# Engineering a nanobody against an Azospirillum Fic family protein

The target was a Fic family protein from Azospirillum, or possibly one domain of it, and the site lay in its surface loops.

Target sequence: MGEAKRRKMAEQKDSVAPDVSGLAGDVSNHSPWADDSENWEPEKHPDYNYLMPLRCAAIEARLLAASDADKRAFLADTRPVHAELYDGLTPLGRAEYAGTYRGTANSSIEHYWPAINLVINGSEQPPVVTAHPLEVDGKMNAYAAKISTLQTGRDKNTTYAAIVARWLEFNQIHPYANGNGHISRLMVTVMGALTGHPLANTWTIHPSPLTDDAKLALANSNTREGLLSLARFILAHSL

Starting nanobody: EVQLVESGGGLVQAGGSLRLSCVASGINVKDYALAWYRQPPGNERDWVATIIGKKLYYADSVKGRFTVSRDNAKNTLYLQMNSLEPEDTATYYCWDYRGEIWGQGTLVTVSS

A model of the two together, with the target as the first chain:
């Protein structure tokens, strides 16, 4: 990609945080599969393997360098970062899949209901049911309020327990059609930095550092044992 | 409040077909996450298939042989079972993810 083209893309992103709910005036370009049964698989986009590592690194560096106020703003509303991360990686005519919660009224993902799919030892596991689309907006509003109560100045174990609870809840709500894993790992990174308990370089946004056990615990944990398992996992990635 | 009633089980020879029904009350099958599980004699319940909204999910052991469908007018979830094998012998249960409610089950016996 040439310098001028890359610069134009950067300027377009900087000058506009557009509401991309349904590409303006281009319903004619709208994919005919725009119902809640379609899978968005950004990893199949030809630019994914090139863009995702670069964007994850740049966004992470920016968030780590940001003020505490800007860190808290990201944690309270991740949609601008999701839009940036997945810009140009959505299906044709579905630009709003990036940066829009599923279940948003009058959007192309209003009825989008993904499951968390796991393969353990080569066997597909029962899908984990995520929040119903109509509940996502309300649950994310309540979640944002919980994020605002994240305390600093606490010991490492208390802090990571609070981080794990917020990480788990975000993943259980699963507010995006895809990219929930990348966003939630960015949130963990930012929470660690904000609270003075940063993660080690073994905690990566892309690729995922999660083991099969951690994925299972994150998807299914409503138990004390599962929460402790996640806490042990994230502590192993702490500084 | 929520009730799930399975039916359609019976004795069938290997290679045969059978269709199970799960009639729901207290919920609308089109708007809920529902599953089929089975319990082979003397064993734990195994996951068979799940429907979430419009999306269908199948265990590896039944892919290509079993199909989930629904009839919204009858508020009924179906499990079409083709190419049945003796290891498919089990009591089949319908399950509601939200209410965590099981039906009473319907027995399927596949003879060799």
């Amino acid at each position: 990609m040439g310098e001028a083209k890359r610069r134009k893309m950067a300027e377009q992103k900087d000058s506009v945080a557009p509401d991309v709910s349904g590409l303006a005036g281009d319903v004619s370009n709208h994919s005919p599969w725009a119902d809640d049964s379609e899978n968005w698989e950004p990893e199949k986009h030809p630019d994914y393997n090139y863009l995702m590592p670069l964007r994850c690194a740049a966004i992470e560096a920016r968030l780590l360098a940001a003020s505490d106020a800007d860190k808290r703003a990201f944690l309270a509303d991740t949609r601008p970062v999701h839009a940036e991360l997945y810009d140009g990686l959505t299906p044709l005519g579905r630009a709003e899949y990036a940066g829009t919660y599923r279940g948003t009224a009058n959007s192309s993902i209003e009825h989008y209901w993904p499951a968390i799919n796991l393969v353990i030892n080569g066997s597909e596991q029962p899908p984990v049911v995520t929040a119903h689309p109509l509940e996502v907006d309300g649950k994310m509003n309540a979640y944002a309020a919980k994020i605002s109560t994240l305390q600093t100045g606490r010991d490492k174990n208390t802090t990571y327990a609070a981080i794990v609870a917020r990480w788990l809840e975000f993943n259980q709500i699963h507010p995006y059609a895809n990219g929930n894993g990348h966003i939630s790992r960015l949130m963990v990174t930012v929470m660690g930095a904000l609270t003075g308990h940063p993660l080690a370089n073994t905690w990566t946004i892309h690729p995922s550092p999660l083991t099969d056990d951690a994925k299972l615990a994150l998807a299914n944990s409503n138990t004390r044992e599962g929460l402790l398992s996640l806490a042990r996992f994230i502590l192993a990635h702490s500084l | 409040e929520v009730q799930l009633v399975e039916s359609g089980g019976g004795l069938v020879q290997a290679g045969g077909s059978l269709r199970l029904s799960c009639v729901a009350s207290g919920i609308n099958v089109k708007d809920y996450a529902l599953a089929w599980y089975r319990q082979p004699p003397g064993n734990e319940r195994d996951w068979v298939a799940t429907i979430i909204g419009k999306k269908l999910y199948y265990a590896d052991s039944v892919k290509g042989r079993f199909t989930v469908s629904r009839d919204n007018a009858k508020n009924t979830l179906y499990l079409q079972m083709n190419s049945l094998e003796p290891e498919d012998t089990a009591t089949y249960y319908c399950w509601d993810y939200r209410g965590e409610i099981w039906g009473q089950g319907t027995l399927v016996t596949v003879s060799s």

Residues are numbered sequentially along each chain, not by an antibody scheme. At the start, the nanobody's binding loops (CDRs) rested on target Trp113, Ala115, Pro127 and Val129. Its framework Trp47 lay along target Gln125 to Pro127, and its Lys54 and Lys63 formed salt bridges with target Asp36 and Glu124, respectively. All structures and binding changes reflect a prediction model's view of each variant, not measurements.

1. Changing alanine 33 to methionine in CDR1 and tyrosine 97 to leucine in CDR3 gave a predicted loss against the starting design. Both positions kept their partners, but the nanobody shifted, and its Ile52 left target Trp113 and Val129. The longer methionine may have displaced it, although neither substitution was tested alone.

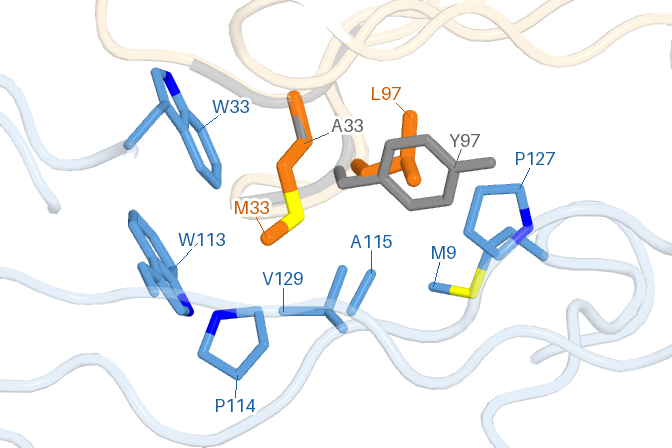
Alanine 33 to methionine and tyrosine 97 to leucine, with old side chains gray, new ones orange, and target residues, including Trp113 and Val129, blue. In every panel, a dashed line is a polar contact in that particular model; some don't hold up in repeat predictions, and the text doesn't count them.

2. Tyrosine 57 to serine, in CDR2, was predicted to be damaging. The tyrosine had spanned target Ala115 and Pro127, whereas serine reached only Pro127. The small hydroxyl side chain probably covered too little of this nonpolar surface, and the starting design remained the current lead.

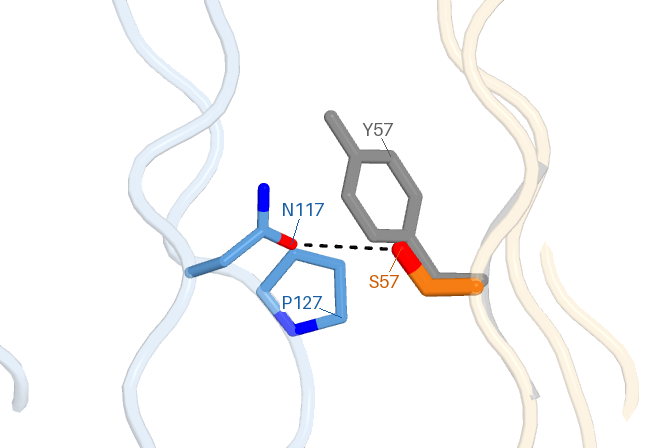
Tyrosine 57 to serine, with target Asn117 and Pro127.

3. With tyrosine 32 changed to histidine in CDR1, computed binding went up. Either ring only grazed target Trp113, so the contacts did not explain the gain, although the nanobody did shift. This variant became the current lead.

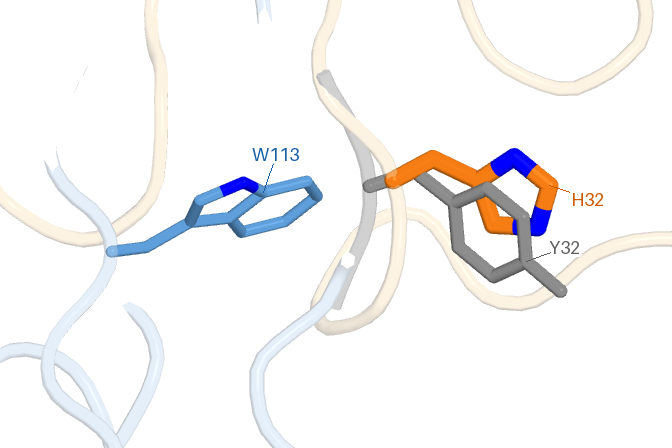
Tyrosine 32 to histidine, beside target Trp113.

4. Histidine 32 to tryptophan was predicted to be tolerated, with binding about level. The larger ring still hardly reached target Trp113. Elsewhere, nanobody Asp31 gained a hydrogen bond to target His132 and nanobody Arg98 met target Trp113, but without net benefit, so histidine stayed.

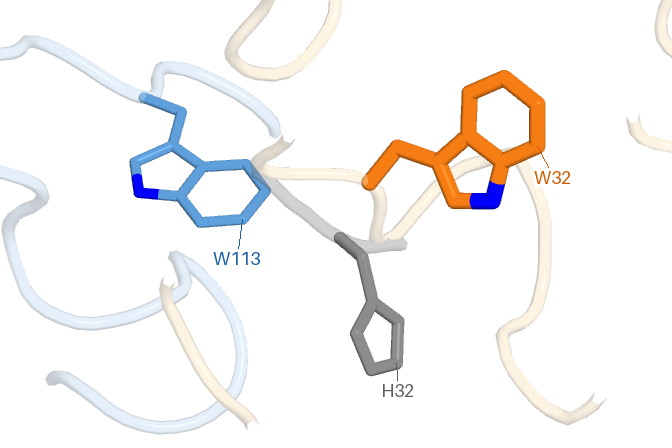
Histidine 32 to tryptophan, beside target Trp113.

5. Changing tyrosine 97 to isoleucine produced a predicted gain. Isoleucine preserved the contact with target Val129, while nanobody Arg98 joined it there and nanobody Lys54 reached target Glu38. A compact, branched side chain may have let CDR3 settle better against the valine. Ile97 was carried forward with His32.

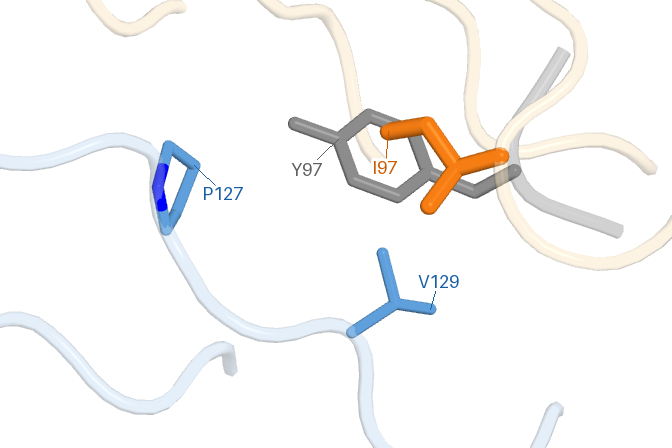
Tyrosine 97 to isoleucine, with target Pro127 and Val129.

6. When arginine 98 in CDR3 was changed to tyrosine, computed binding went down. Arginine had rested on target Val129 and formed a salt bridge with target Glu135. Tyrosine instead lay against target His132 and Glu135, hydrogen bonding to the latter. That neutral bond perhaps failed to replace the charge pair, and arginine was kept.

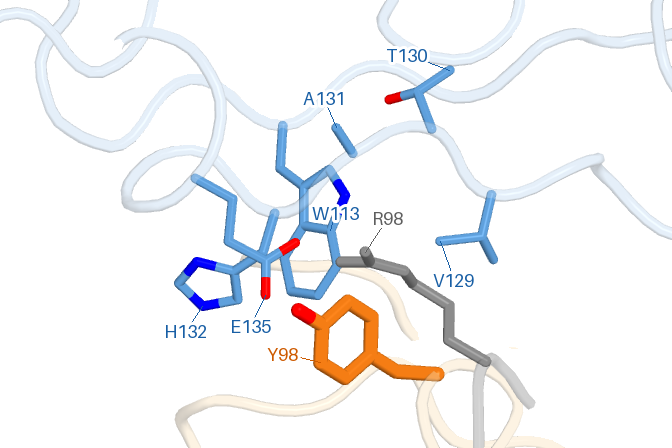
Arginine 98 to tyrosine, near target Val129, His132 and Glu135.

7. Lysine 54 to asparagine and lysine 55 to tyrosine, both in CDR2, gave a large predicted loss. Lys54 had touched target Glu38, and Lys55 had hydrogen bonded to target Asn39. Their replacements moved elsewhere on the target, Asn54 to Ser31, Trp33 and Ala34, and Tyr55 to Tyr112. Removing two positive charges beside an acidic loop was a plausible cause, though their separate effects were unknown. Both lysines stayed.

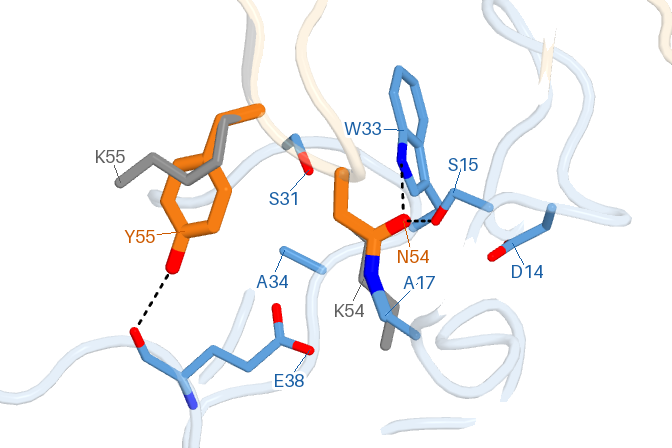
Lysine 54 to asparagine and lysine 55 to tyrosine, with target Ser31, Trp33, Ala34 and Glu38.

8. Tyrosine 58 to lysine, in CDR2, left computed binding essentially unchanged. Both residues merely brushed target Glu124, suggesting that the added charge was poorly placed to pair with it. The substitution was not retained.

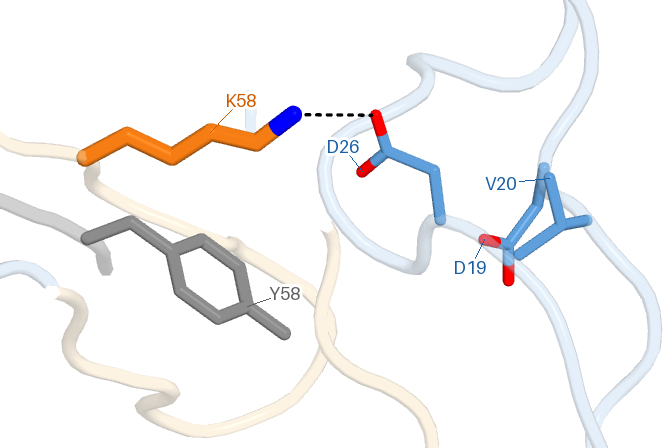
Tyrosine 58 to lysine, with target Asp19, Val20 and Asp26.

9. Threonine 50 to leucine, in CDR2, was predicted to be severely damaging. Leucine still touched target Pro127, but nanobody Ile52 slipped from that proline toward target Ala115, and nanobody Trp47 lost target Glu124 and Gln125. The extra bulk probably pushed these neighbors out of place, and threonine remained.

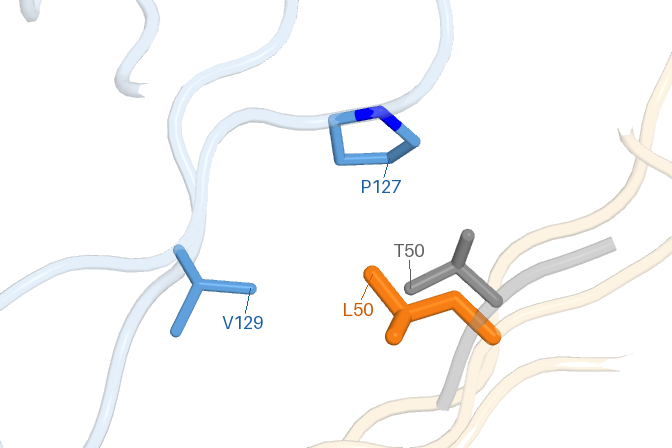
Threonine 50 to leucine, with target Pro127 and Val129.

10. Aspartate 31 to asparagine in CDR1, together with isoleucine 52 to glutamine in CDR2, was predicted to be advantageous. Asp31 had made only glancing contacts, whereas Asn31 lay against target His111, and both it and nanobody Ala33 formed backbone-to-backbone hydrogen bonds with target Trp113. Where Ile52 had covered target Trp113, Pro127 and Val129, Gln52 met target Pro114 and hydrogen bonded to Asn117 and the Ala115 backbone. This polar network probably supported the gain, but neither substitution could be credited alone. Both entered the current lead.

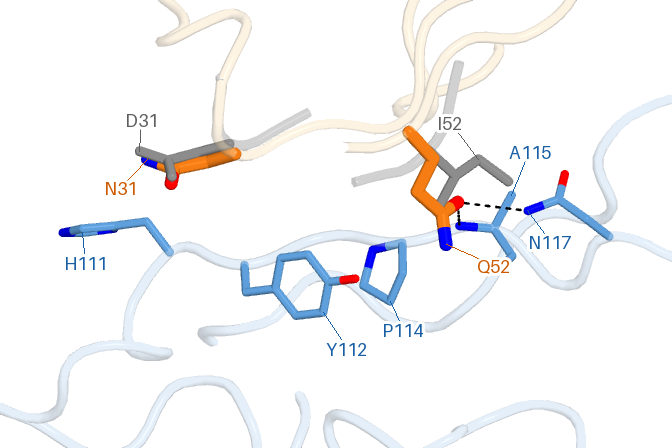
Aspartate 31 to asparagine and isoleucine 52 to glutamine, with target His111, Pro114, Ala115 and Asn117.

11. Changing isoleucine 97 back to tyrosine sent computed binding sharply down. Isoleucine by now contacted target Trp113, Ala115 and Val129, while tyrosine kept only Val129. As in variant 5, the aliphatic side chain seemed to fit this hydrophobic patch better, and it was kept.

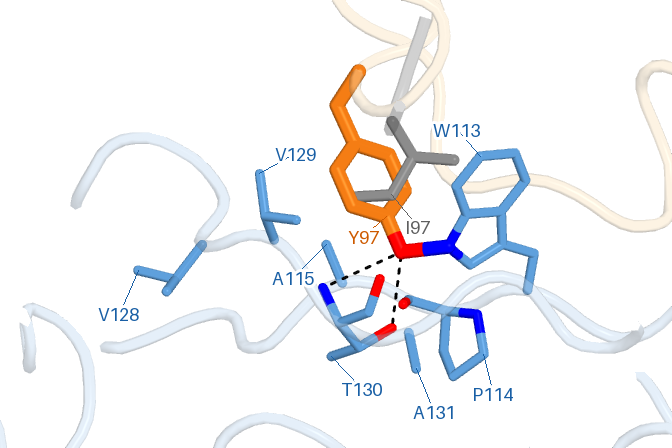
Isoleucine 97 to tyrosine, near target Trp113, Ala115 and Val129.

12. Arginine 98 to leucine brought a large predicted loss. In the current lead, arginine leaned on target Trp113, and leucine extended this contact to Pro114, Ala115 and Val129. However, the nanobody moved, separating its Lys54, Arg70 and Trp95 from target Asn39, Glu38 and Val129, respectively. Broader local packing apparently did not repay those losses, so arginine stayed.

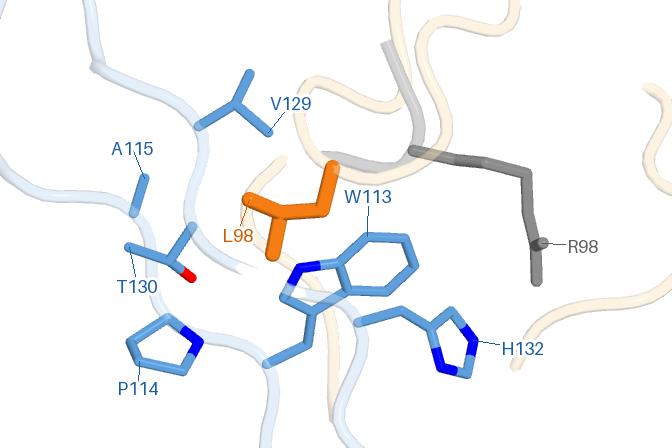
Arginine 98 to leucine, with target Trp113, Pro114, Ala115 and Val129.

13. Alanine 33 to leucine was predicted to be highly damaging and was not retained. Alanine had nestled against target Pro114 and Ala115, whereas leucine met Ala115 and Pro127. The backbone hydrogen bonds from nanobody positions 31 and 33 to target Trp113 disappeared, suggesting that a small side chain was needed for the backbones to approach.

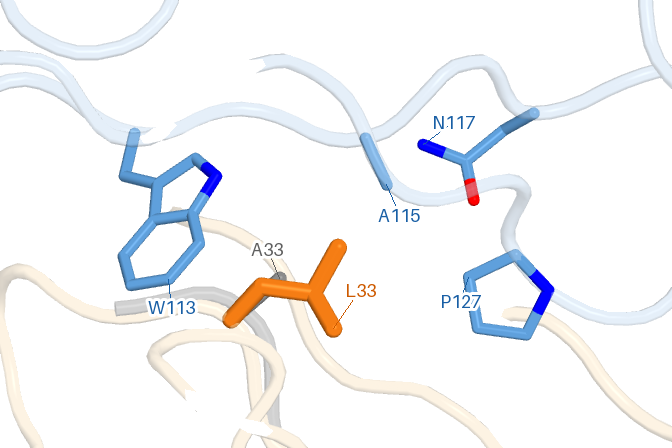
Alanine 33 to leucine, with target Trp113, Ala115 and Pro127.

14. With threonine 50 changed to isoleucine, computed binding went down steeply. Threonine had only skimmed target Asn117 and Pro127, and the variant could not be placed reliably enough to read its contacts. Given the earlier leucine result, a larger hydrophobic residue seemed ill suited here.

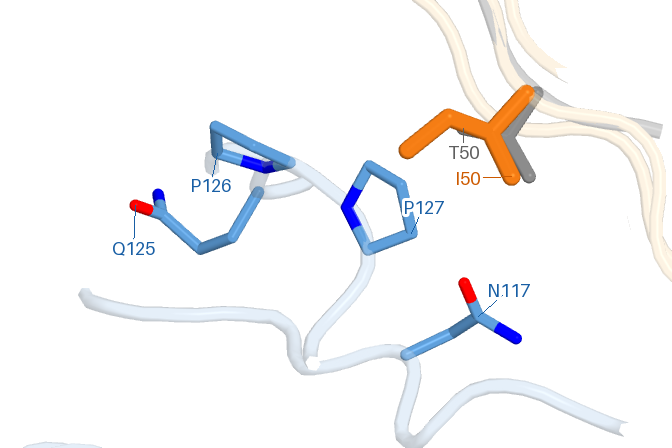
Threonine 50 to isoleucine, overlaid on the earlier design's pose, with target Asn117, Gln125, Pro126 and Pro127.

The best design overall was variant 10, carrying Asn31, His32, Gln52 and Ile97. Its interface was confidently modelled, and its predicted binding was far better than that of the starting nanobody.

Final sequence: EVQLVESGGGLVQAGGSLRLSCVASGINVKNHALAWYRQPPGNERDWVATIQGKKLYYADSVKGRFTVSRDNAKNTLYLQMNSLEPEDTATYYCWDIRGEIWGQGTLVTVSS

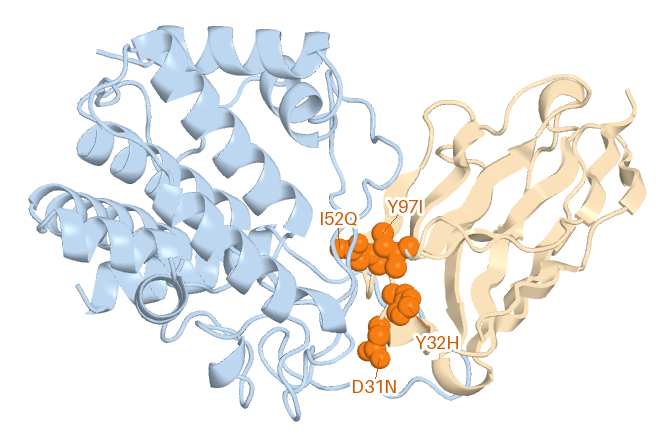
The final complex, with the target pale blue, the nanobody pale orange, and side chains that differ from the start as orange spheres.

The predictions favored a binder whose backbone paired with that of target Trp113, with a small alanine at position 33 and histidine at 32. Asn31 and Gln52, tested only together, suited the target stretch from His111 to Asn117. Nonpolar packing came from nanobody Ile97 on target Trp113, Ala115 and Val129, and from nanobody Trp47 and Trp95 around target Pro127. Nanobody Lys54, Arg70 and Lys63 supplied positive partners for target Asp36, Glu38 and Glu124, respectively.

The predictions disfavored larger hydrophobic residues at binder positions 33 and 50, serine at 57, tyrosine at 97, leucine or tyrosine in place of Arg98, and the joint replacement of Lys54 and Lys55. They favored side chains that fitted without dislodging the rest of the interface.